Single-residue changes in a nanobody designed against a bacterial methyl-accepting chemotaxis protein

The binder covers a largely helical surface of its target, where nonpolar side chains lie among polar and charged ones and a few loop residues also contribute. The target is a methyl-accepting chemotaxis protein from Alphaproteobacteria, possibly a single domain of it, and the binder is a 126-residue nanobody (VHH). Nothing here has been tested at the bench: all structures and all effects on binding are computed.

Target sequence: MRYARPAFAAVLTGALVFGAKAVAQQDVRTTAVAEFIDESVRPWLDEPAILNAIIAQNAAHAGLSQAEIDDLDARWRSELSRADRPMIEAQLSNPLSLYLKGRQRAAEGLITEIFVMDNRGLNVGQSDITSDYWQGDEAKWQKSFRTGHLHIDEPDRDDSTQLMQSQASLPIRDPATGTVIGAITVGVNLDAL

Starting nanobody sequence: QVQLVESGGGLVQPGGSLRLSCAASGSTFGYRIMGWYRQAPGKQRELVAHIFDGGSTNYADSVKGRFTISRDNAKNTVYLQMNSLKPEDTAVYYCNEQEMVYDDSTGYYKPAGDSWGQGTQVTVSS

Predicted structure:
Amino acid sequence: MRYARPAFAAVLTGALVFGAKAVAQQDVRTTAVAEFIDESVRPWLDEPAILNAIIAQNAAHAGLSQAEIDDLDARWRSELSRADRPMIEAQLSNPLSLYLKGRQRAAEGLITEIFVMDNRGLNVGQSDITSDYWQGDEAKWQKSFRTGHLHIDEPDRDDSTQLMQSQASLPIRDPATGTVIGAITVGVNLDAL
Amino acid sequence: QVQLVESGGGLVQPGGSLRLSCAASGSTFGYRIMGWYRQAPGKQRELVAHIFDGGSTNYADSVKGRFTISRDNAKNTVYLQMNSLKPEDTAVYYCNEQEMVYDDSTGYYKPAGDSWGQGTQVTVSS
């Protein structure tokens, strides 16, 4: 068996090592995020606190037109700049949101935010204030809810918390029917991972 | 209107245990949470534990692993089992019930009410 000459191998090895190091760094980070999700987040997805809230909101929102969804989203956004925030306050104090805040706290800084979306892309509950109430036109909802798979976004600075994060989005399935009924997005703190 | 009655408080030595009970009576509807809060002298009321419909739970960091919240739906009663008690756990403990109702006119869930018990004193002293 013959080996390549050191000089020829060194040049190719140098380029391959640089590219392989960059790929290995990205693979390690993506693998670490996926592993955290599988160990710490995926077990939540059959919790009644999450499932019941989604099922209830899916039913309550079944008749909404897109115009009514846009109105909900516009009302949410209008409250972001006001002191009186009844829609935002009701949302952040609802049972699912309180559950998610507890999960975020238990993660000891590894989770920058959590929000759960219904089958229309509307937020059901959330740990922190989001810029929008409706996520239906966003990749985080479309590439998890509609594909049925984990979707991990490119690293980004979260506008709400100012931390570097990678958002991971997962479908939520009703265990009784097997149907995807909603989705969850979890911001993973890349500096603490 | 929901009425909440706490019981089970008392004086206990450090390392001891107590079990608090919260009997709920009256009619409720909608989406709700039951929980325990506590207030020590000179401090703000703080969350101890929540129990959600379906049995999911959350705990304050200061009590995790020592306290257990549970529910008996047949008796409409919520319990707080408190083990390994510390002097820092001395407080008045309050049972709380929060309800949310979907408002068709606005298209989102709103608070329907917030009910509190009268409280039960827990004192941990050597």
């Amino acid at each position: 068996m013959r080996y390549a000459r050191p000089a020829f191998a060194a040049v190719l090895t140098g380029a391959l090592v640089f590219g392989a190091k960059a790929v290995a760094q990205q693979d390690v980070r993506t693998t670490a995020v996926a592993e955290f999700i599988d160990e710490s987040v995926r077990p939540w997805l059959d919790e009644p606190a999450i499932l019941n809230a989604i099922i209830a909101q899916n039913a309550a929102h079944a008749g909404l037109s897109q115009a009514e969804i846009d109105d909900l989203d516009a009302r949410w956004r209008s409250e972001l700049s006001r002191a009186d925030r009844p829609m935002i306050e009701a949302q952040l104090s609802n049972p699912l949101s309180l559950y998610l805040k507890g999960r975020q706290r238990a993660a000891e800084g590894l989770i920058t935010e959590i929000f759960v979306m219904d089958n229309r892309g509307l937020n059901v509950g959330q740990s922190d204030i989001t810029s929008d109430y409706w996520q239906g036109d966003e990749a985080k909802w479309q590439k998890s809810f509609r594909t049925g798979h984990l979707h991990i976004d490119e690293p980004d600075r979260d506008d709400s918390t100012q931390l570097m994060q990678s958002q991971a989005s997962l479908p939520i399935r009703d265990p009784a029917t097997g149907t995807v009924i909603g989705a969850i997005t979890v911001g993973v703190n890349l500096d603490a991972l | 209107q929901v009425q909440l009655v706490e019981s089970g408080g008392g004086l206990v030595q450090p390392g001891g245990s107590l079990r608090l009970s919260c009997a709920a009576s009256g009619s409720t509807f909608g989406y709700r949470i039951m929980g325990w809060y506590r207030q020590a002298p000179g401090k703000q009321r703080e969350l101890v534990a929540h129990i959600f419909d379906g049995g999911s739970t959350n705990y304050a960091d200061s009590v995790k692993g020592r306290f257990t919240i549970s529910r008996d739906n047949a008796k409409n009663t919520v319990y707080l089992q408190m083990n390994s008690l510390k002097p820092e756990d001395t407080a008045v403990y309050y049972c709380n019930e929060q309800e949310m109702v979907y408002d068709d006119s606005t298209g989102y869930y709103k608070p329907a009410g917030d009910s509190w018990g009268q409280g039960t004193q827990v004192t941990v002293s050597s």

Residues are numbered sequentially along each chain, not by an antibody scheme. Each mutant carries one change to the binder, made on the best design so far and compared with it.

Under Ile33→Arg, in CDR1, predicted affinity for the target drops sharply. The binder's Ile33 rests against target Pro95 and Leu98, whereas the mutant cannot be placed reliably on the target at all. A long, charged side chain is probably a poor fit for this nonpolar spot, which would strip it of water without offering a counter-charge. Ile33 stays.

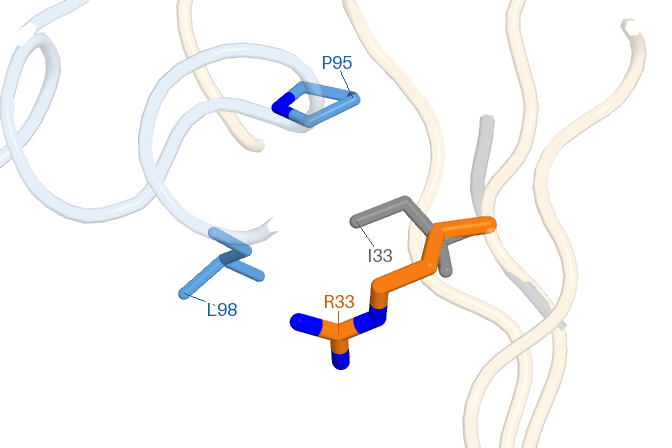
Ile33→Arg is laid onto the earlier design's pose beside target Pro95 and Leu98, with the old side chain gray, the new one orange and the target's residues blue. Here and below, any dashes link polar atoms that lie close in one sampled model; a bond that most other predictions lack is treated as absent in the text.

If Thr106→Gly is made in CDR3, the starting design is expected to remain by far the better binder. Thr106 uses its backbone to form a hydrogen bond with target Arg75, and the mutant yields no dependable model of the complex. Glycine still has the backbone atoms for that bond, so the contact alone does not explain the loss. Its greater flexibility may unsettle the loop, and Thr106 is kept.

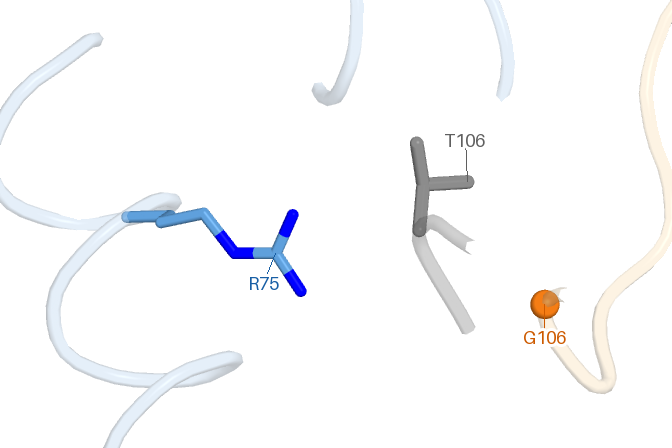
Thr106→Gly is laid onto the earlier design's pose, with target Arg75 drawn.

Versus the starting design, the Met100→Phe mutant, also in CDR3, is predicted to be the stronger binder. Met100 lies against target Ala90, Asn94 and Pro95, while the phenylalanine keeps only Pro95 and the whole nanobody shifts. In the new pose, binder Tyr102 settles against target Ala56 and forms a hydrogen bond to its backbone. Binder His50 leaves target Leu98, binder Phe52 leaves target Ala49 and Pro95, and the binder's framework residue Asp61 comes near the similarly charged target Glu108.

These mixed gains and losses do not by themselves account for the improvement. Aromatic rings often sit well against proline, so the benefit may come from that pairing, from the new pose, or from both. Phe100 is carried forward in the best design so far.

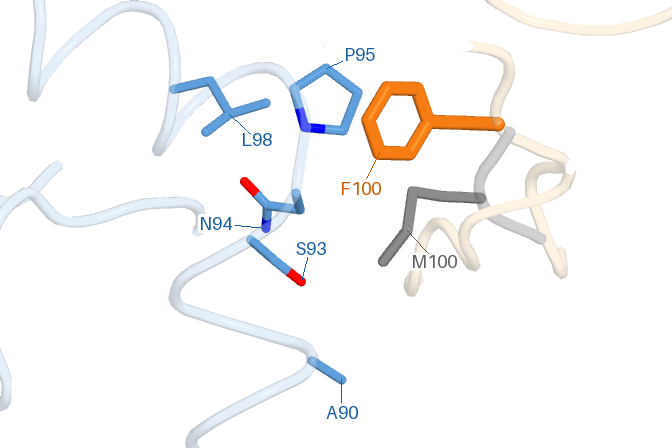
Met100→Phe is shown with target Ala90, Ser93, Asn94, Pro95 and Leu98.

Modelled binding after Tyr59→Phe, in CDR2, remains comparable. Neither side chain makes a lasting contact with the target, which suggests that the hydroxyl matters little to the interface. Binder Phe100 picks up a contact with target Leu98, without evident benefit. The change is not adopted.

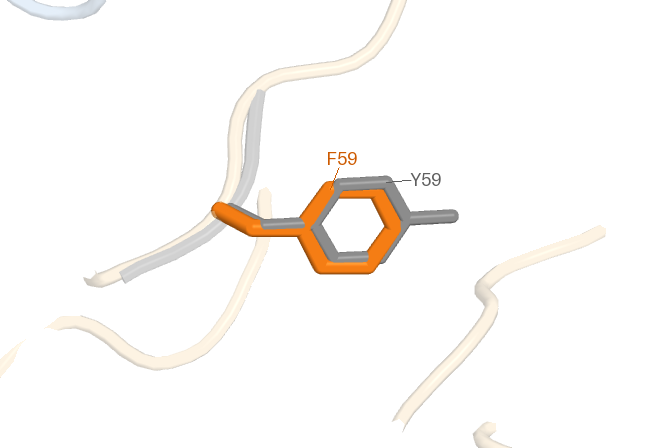
Tyr59→Phe is shown with no target residue close enough to be drawn.

Against the target, the Ser56→Met mutant in CDR2 is predicted to perform much worse than the best design so far. Binder Ser56 forms hydrogen bonds with target Glu47 and the backbone of Ala49, and fits against Ala49 and Tyr99. With methionine, no convincing bound arrangement emerges. The likely reason is the loss of a small hydroxyl group suited to these polar partners, perhaps compounded by the extra length. Ser56 is retained.

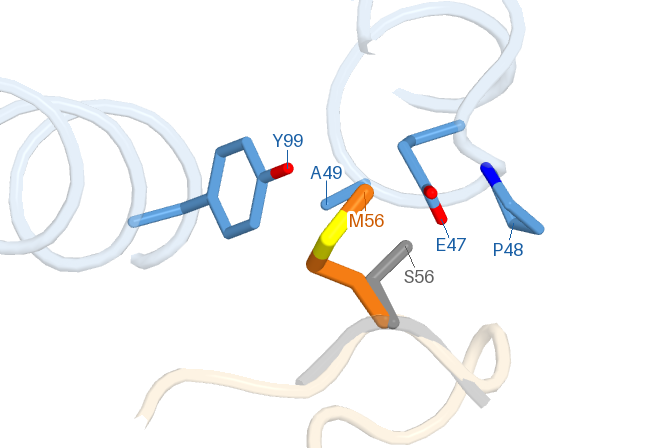
Ser56→Met is laid onto the earlier design's pose, with target Glu47, Pro48, Ala49 and Tyr99.

Provided Tyr108→Phe is present in CDR3, the binder's hold on the target is expected to tighten. In the shifted pose, the tyrosine only grazes target Leu72, Met87, Gln91 and Tyr133. The phenylalanine nestles against Met87 and Tyr133, and binder Ser56 also comes into closer contact with target Glu47. Removing the hydroxyl plausibly lets the ring settle against these largely nonpolar side chains without burying a polar group. Phe108 joins Phe100 in the best design so far.

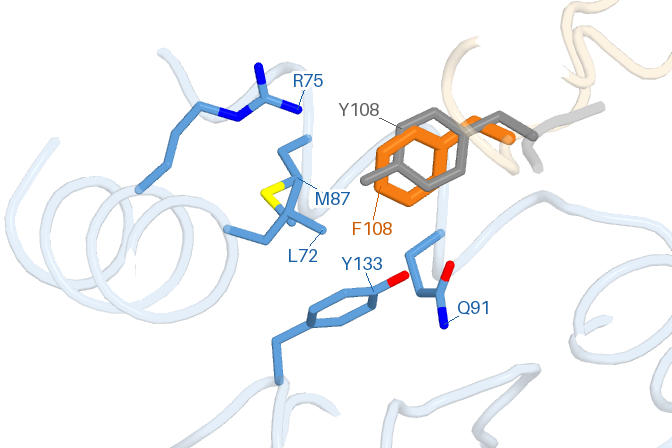
Tyr108→Phe is shown with target Leu72, Arg75, Met87, Gln91 and Tyr133.

Under Gly54→Val, in CDR2, computed affinity goes down. The glycine only brushes target Pro48, while the valine presses against target Pro48, Ala49 and Asn52. Nearby, however, binder Ser56 loses its close fit against target Glu47, and binder Asn58 loses a hydrogen bond to target Arg103. The added bulk seems to displace the loop, so that new local contact comes at the expense of more useful interactions. Gly54 stays.

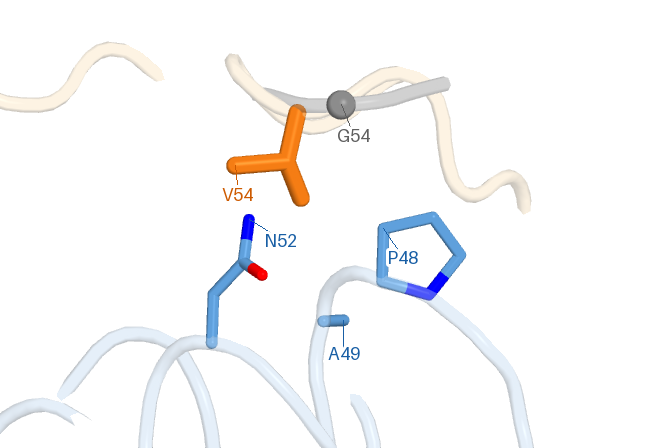
Gly54→Val is shown with target Pro48, Ala49 and Asn52.

If Phe108→Arg is made in CDR3, the best design so far is predicted to remain the better binder. The arginine still lies along target Met87 but gives up the contact with Tyr133. Its aliphatic stem can apparently replace only part of the ring. Together with the tyrosine result, this suggests that the site prefers a flat, nonpolar side chain to one with a polar or charged tip. Phe108 is kept.

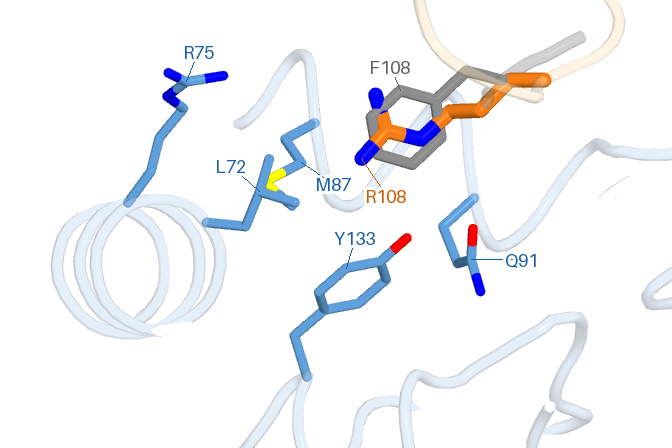
Phe108→Arg is shown with target Leu72, Arg75, Met87, Gln91 and Tyr133.

Versus the best design so far, the Tyr31→Met mutant in CDR1 is computed to be a much weaker binder. Both side chains rest on target Pro95, so the local contacts do not explain the size of the drop. Elsewhere, binder Ser56 is no longer snug against target Glu47, and binder Tyr102 parts from target Ala56. The rigid tyrosine ring may help to set the angle of the whole nanobody in a way that flexible methionine cannot. The change is discarded.

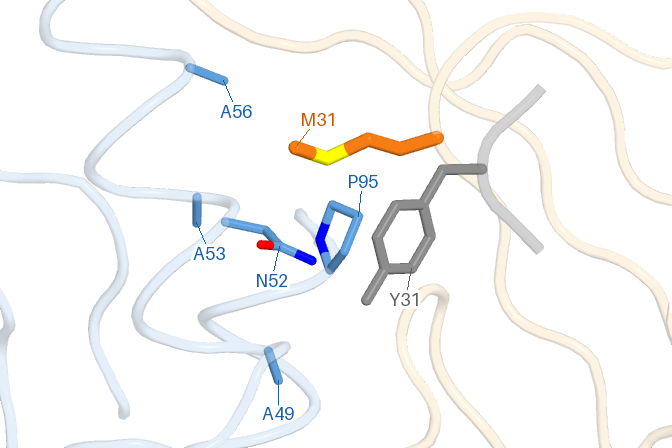
Tyr31→Met is shown with target Ala49, Asn52, Ala53, Ala56 and Pro95.

Predicted binding after Asp104→Ser, in CDR3, is essentially unchanged. Either residue makes only glancing contact with target Ala60, and the negative charge appears to contribute little at this edge of the interface. Binder Phe100 again reaches target Leu98, again with no clear gain. The design continues with Asp104.

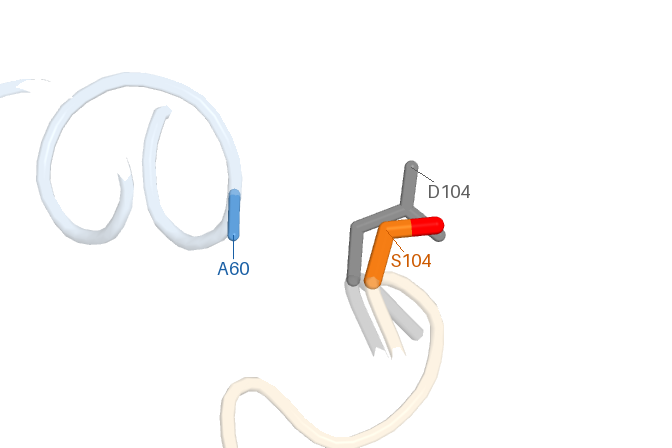
Asp104→Ser is shown with target Ala60.

Against the target, the Gly107→Ile mutant in CDR3 is expected to perform far worse than the best design so far. The glycine skims target Gln57, Ala60 and His61, and with isoleucine the position of the nanobody becomes uncertain. There may be no room for a branched side chain so close to the target helix, or the loop may need a backbone conformation that only glycine adopts easily. Gly107 remains.

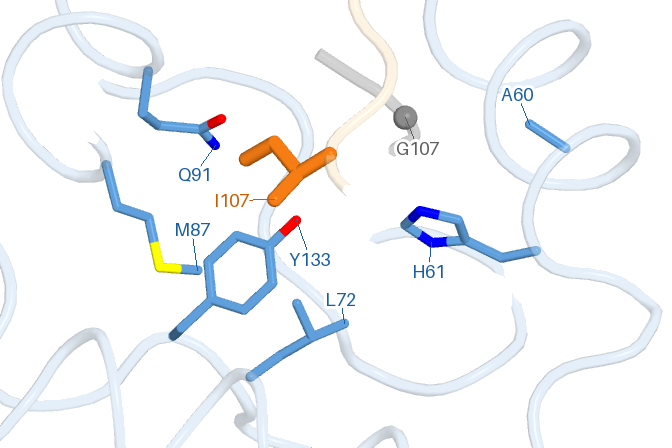
Gly107→Ile is shown with target Ala60, His61, Leu72, Met87, Gln91 and Tyr133.

Provided Asp53→Trp is present in CDR2, the binder's modelled hold loosens greatly. The aspartate has only marginal contact with target Pro48, yet the mutant finds no well-defined binding mode. So slight a contact does not explain the result. Tryptophan may be too large for this part of the loop, or the aspartate may help to maintain the loop's shape. Asp53 is retained.

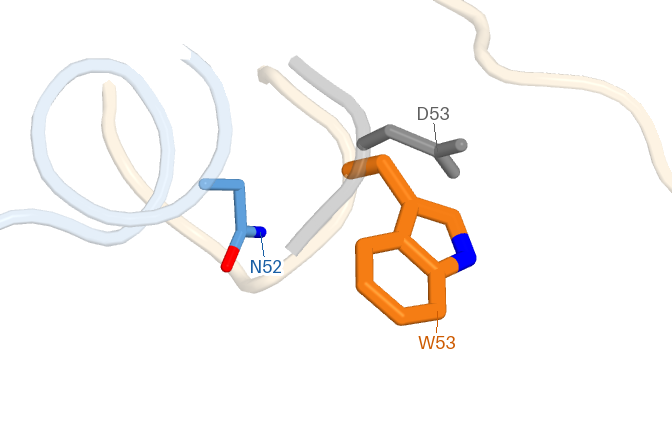
Asp53→Trp is shown with target Asn52.

Under Ser56→Tyr, in CDR2, predicted affinity falls steeply. In the best design so far, the serine fits against target Glu47 and Tyr99 while hydrogen-bonding to Glu47 and the Ala49 backbone. The tyrosine mutant gives no trustworthy complex. Tyrosine does have a hydroxyl, but holds it much farther from the backbone, probably beyond the spot where these bonds can form. The change is not taken up.

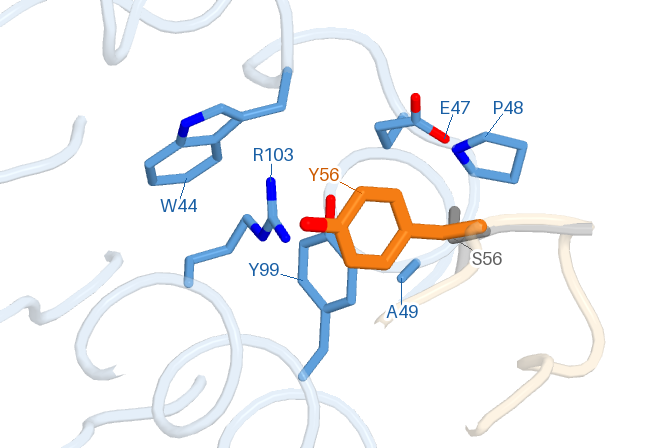
Ser56→Tyr is laid onto the earlier design's pose, with target Trp44, Glu47, Pro48, Ala49, Tyr99 and Arg103.

If Ser56→Ala is made, the best design so far is expected to stay well ahead as a binder. Alanine removes only the hydroxyl from the residue facing target Glu47, Ala49 and Tyr99, and the mutant again cannot be positioned with confidence. Crowding is therefore unlikely to be the whole explanation at this position. Methionine, tyrosine and alanine all lack a hydroxyl close to the backbone, which suggests that this is the feature the site needs. Ser56 stays.

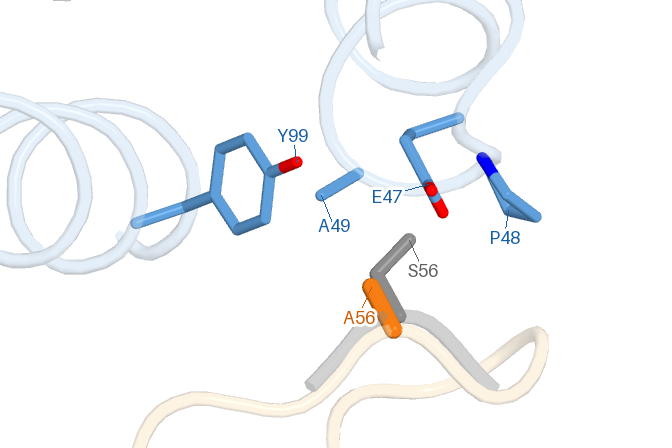
Ser56→Ala is shown with target Glu47, Pro48, Ala49 and Tyr99.

Versus the best design so far, the Asn58→Gln mutant in CDR2 is predicted to be much the weaker binder. Both amides form a hydrogen bond to the backbone of target Tyr99 and lie against Tyr99 and Gly102, but only asparagine also bonds to target Arg103. Binder Ser56 loses its contact with target Tyr99 as well. New contacts from binder Ile33 to target Leu98 and from binder Phe100 to target Asn94 do not make up the difference. The extra methylene probably moves the amide out of register and disturbs its neighbor, and Asn58 is kept.

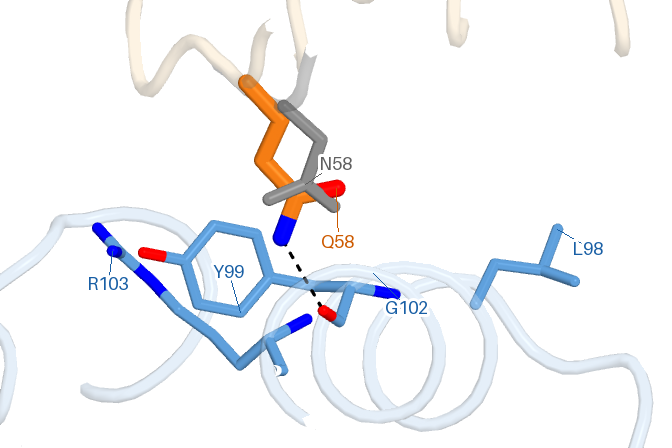
Asn58→Gln is shown with target Leu98, Tyr99, Gly102 and Arg103.

The best design overall carries Met100→Phe and Tyr108→Phe. It is predicted to bind far better than the starting design, and its interface is modelled with confidence.

Final nanobody sequence: QVQLVESGGGLVQPGGSLRLSCAASGSTFGYRIMGWYRQAPGKQRELVAHIFDGGSTNYADSVKGRFTISRDNAKNTVYLQMNSLKPEDTAVYYCNEQEFVYDDSTGFYKPAGDSWGQGTQVTVSS

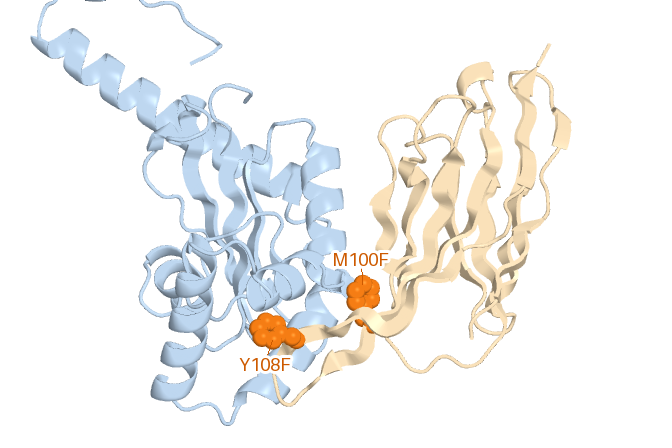
The whole final complex is shown with the target pale blue, the binder pale orange and the side chains that differ from the start as orange spheres.

The predictions favor a binder that covers the target's nonpolar patches with rings and meets its polar groups with short, precisely placed side chains. Target Pro95 is surrounded by binder Tyr31, Ile33, Phe100 and Tyr109, with aromatic residues preferred to methionine at positions 31 and 100, and isoleucine to arginine at 33. Target Met87 and Tyr133 are best matched by phenylalanine at binder position 108. In CDR2, the model favors serine at 56 for target Glu47 and the Ala49 backbone, and asparagine at 58 for target Arg103 and the Tyr99 backbone. Binder Phe52 covers target Leu98 and Tyr99, and binder Tyr102 covers target Ala56 and Ala60, although neither position is varied here.

The same predictions argue against charge on the nonpolar patches, added bulk at binder positions 53, 54 and 107, glycine at 106, and even conservative replacement of Ser56 or Asn58. Binder positions 59 and 104 tolerate the mild changes tried but gain nothing from them.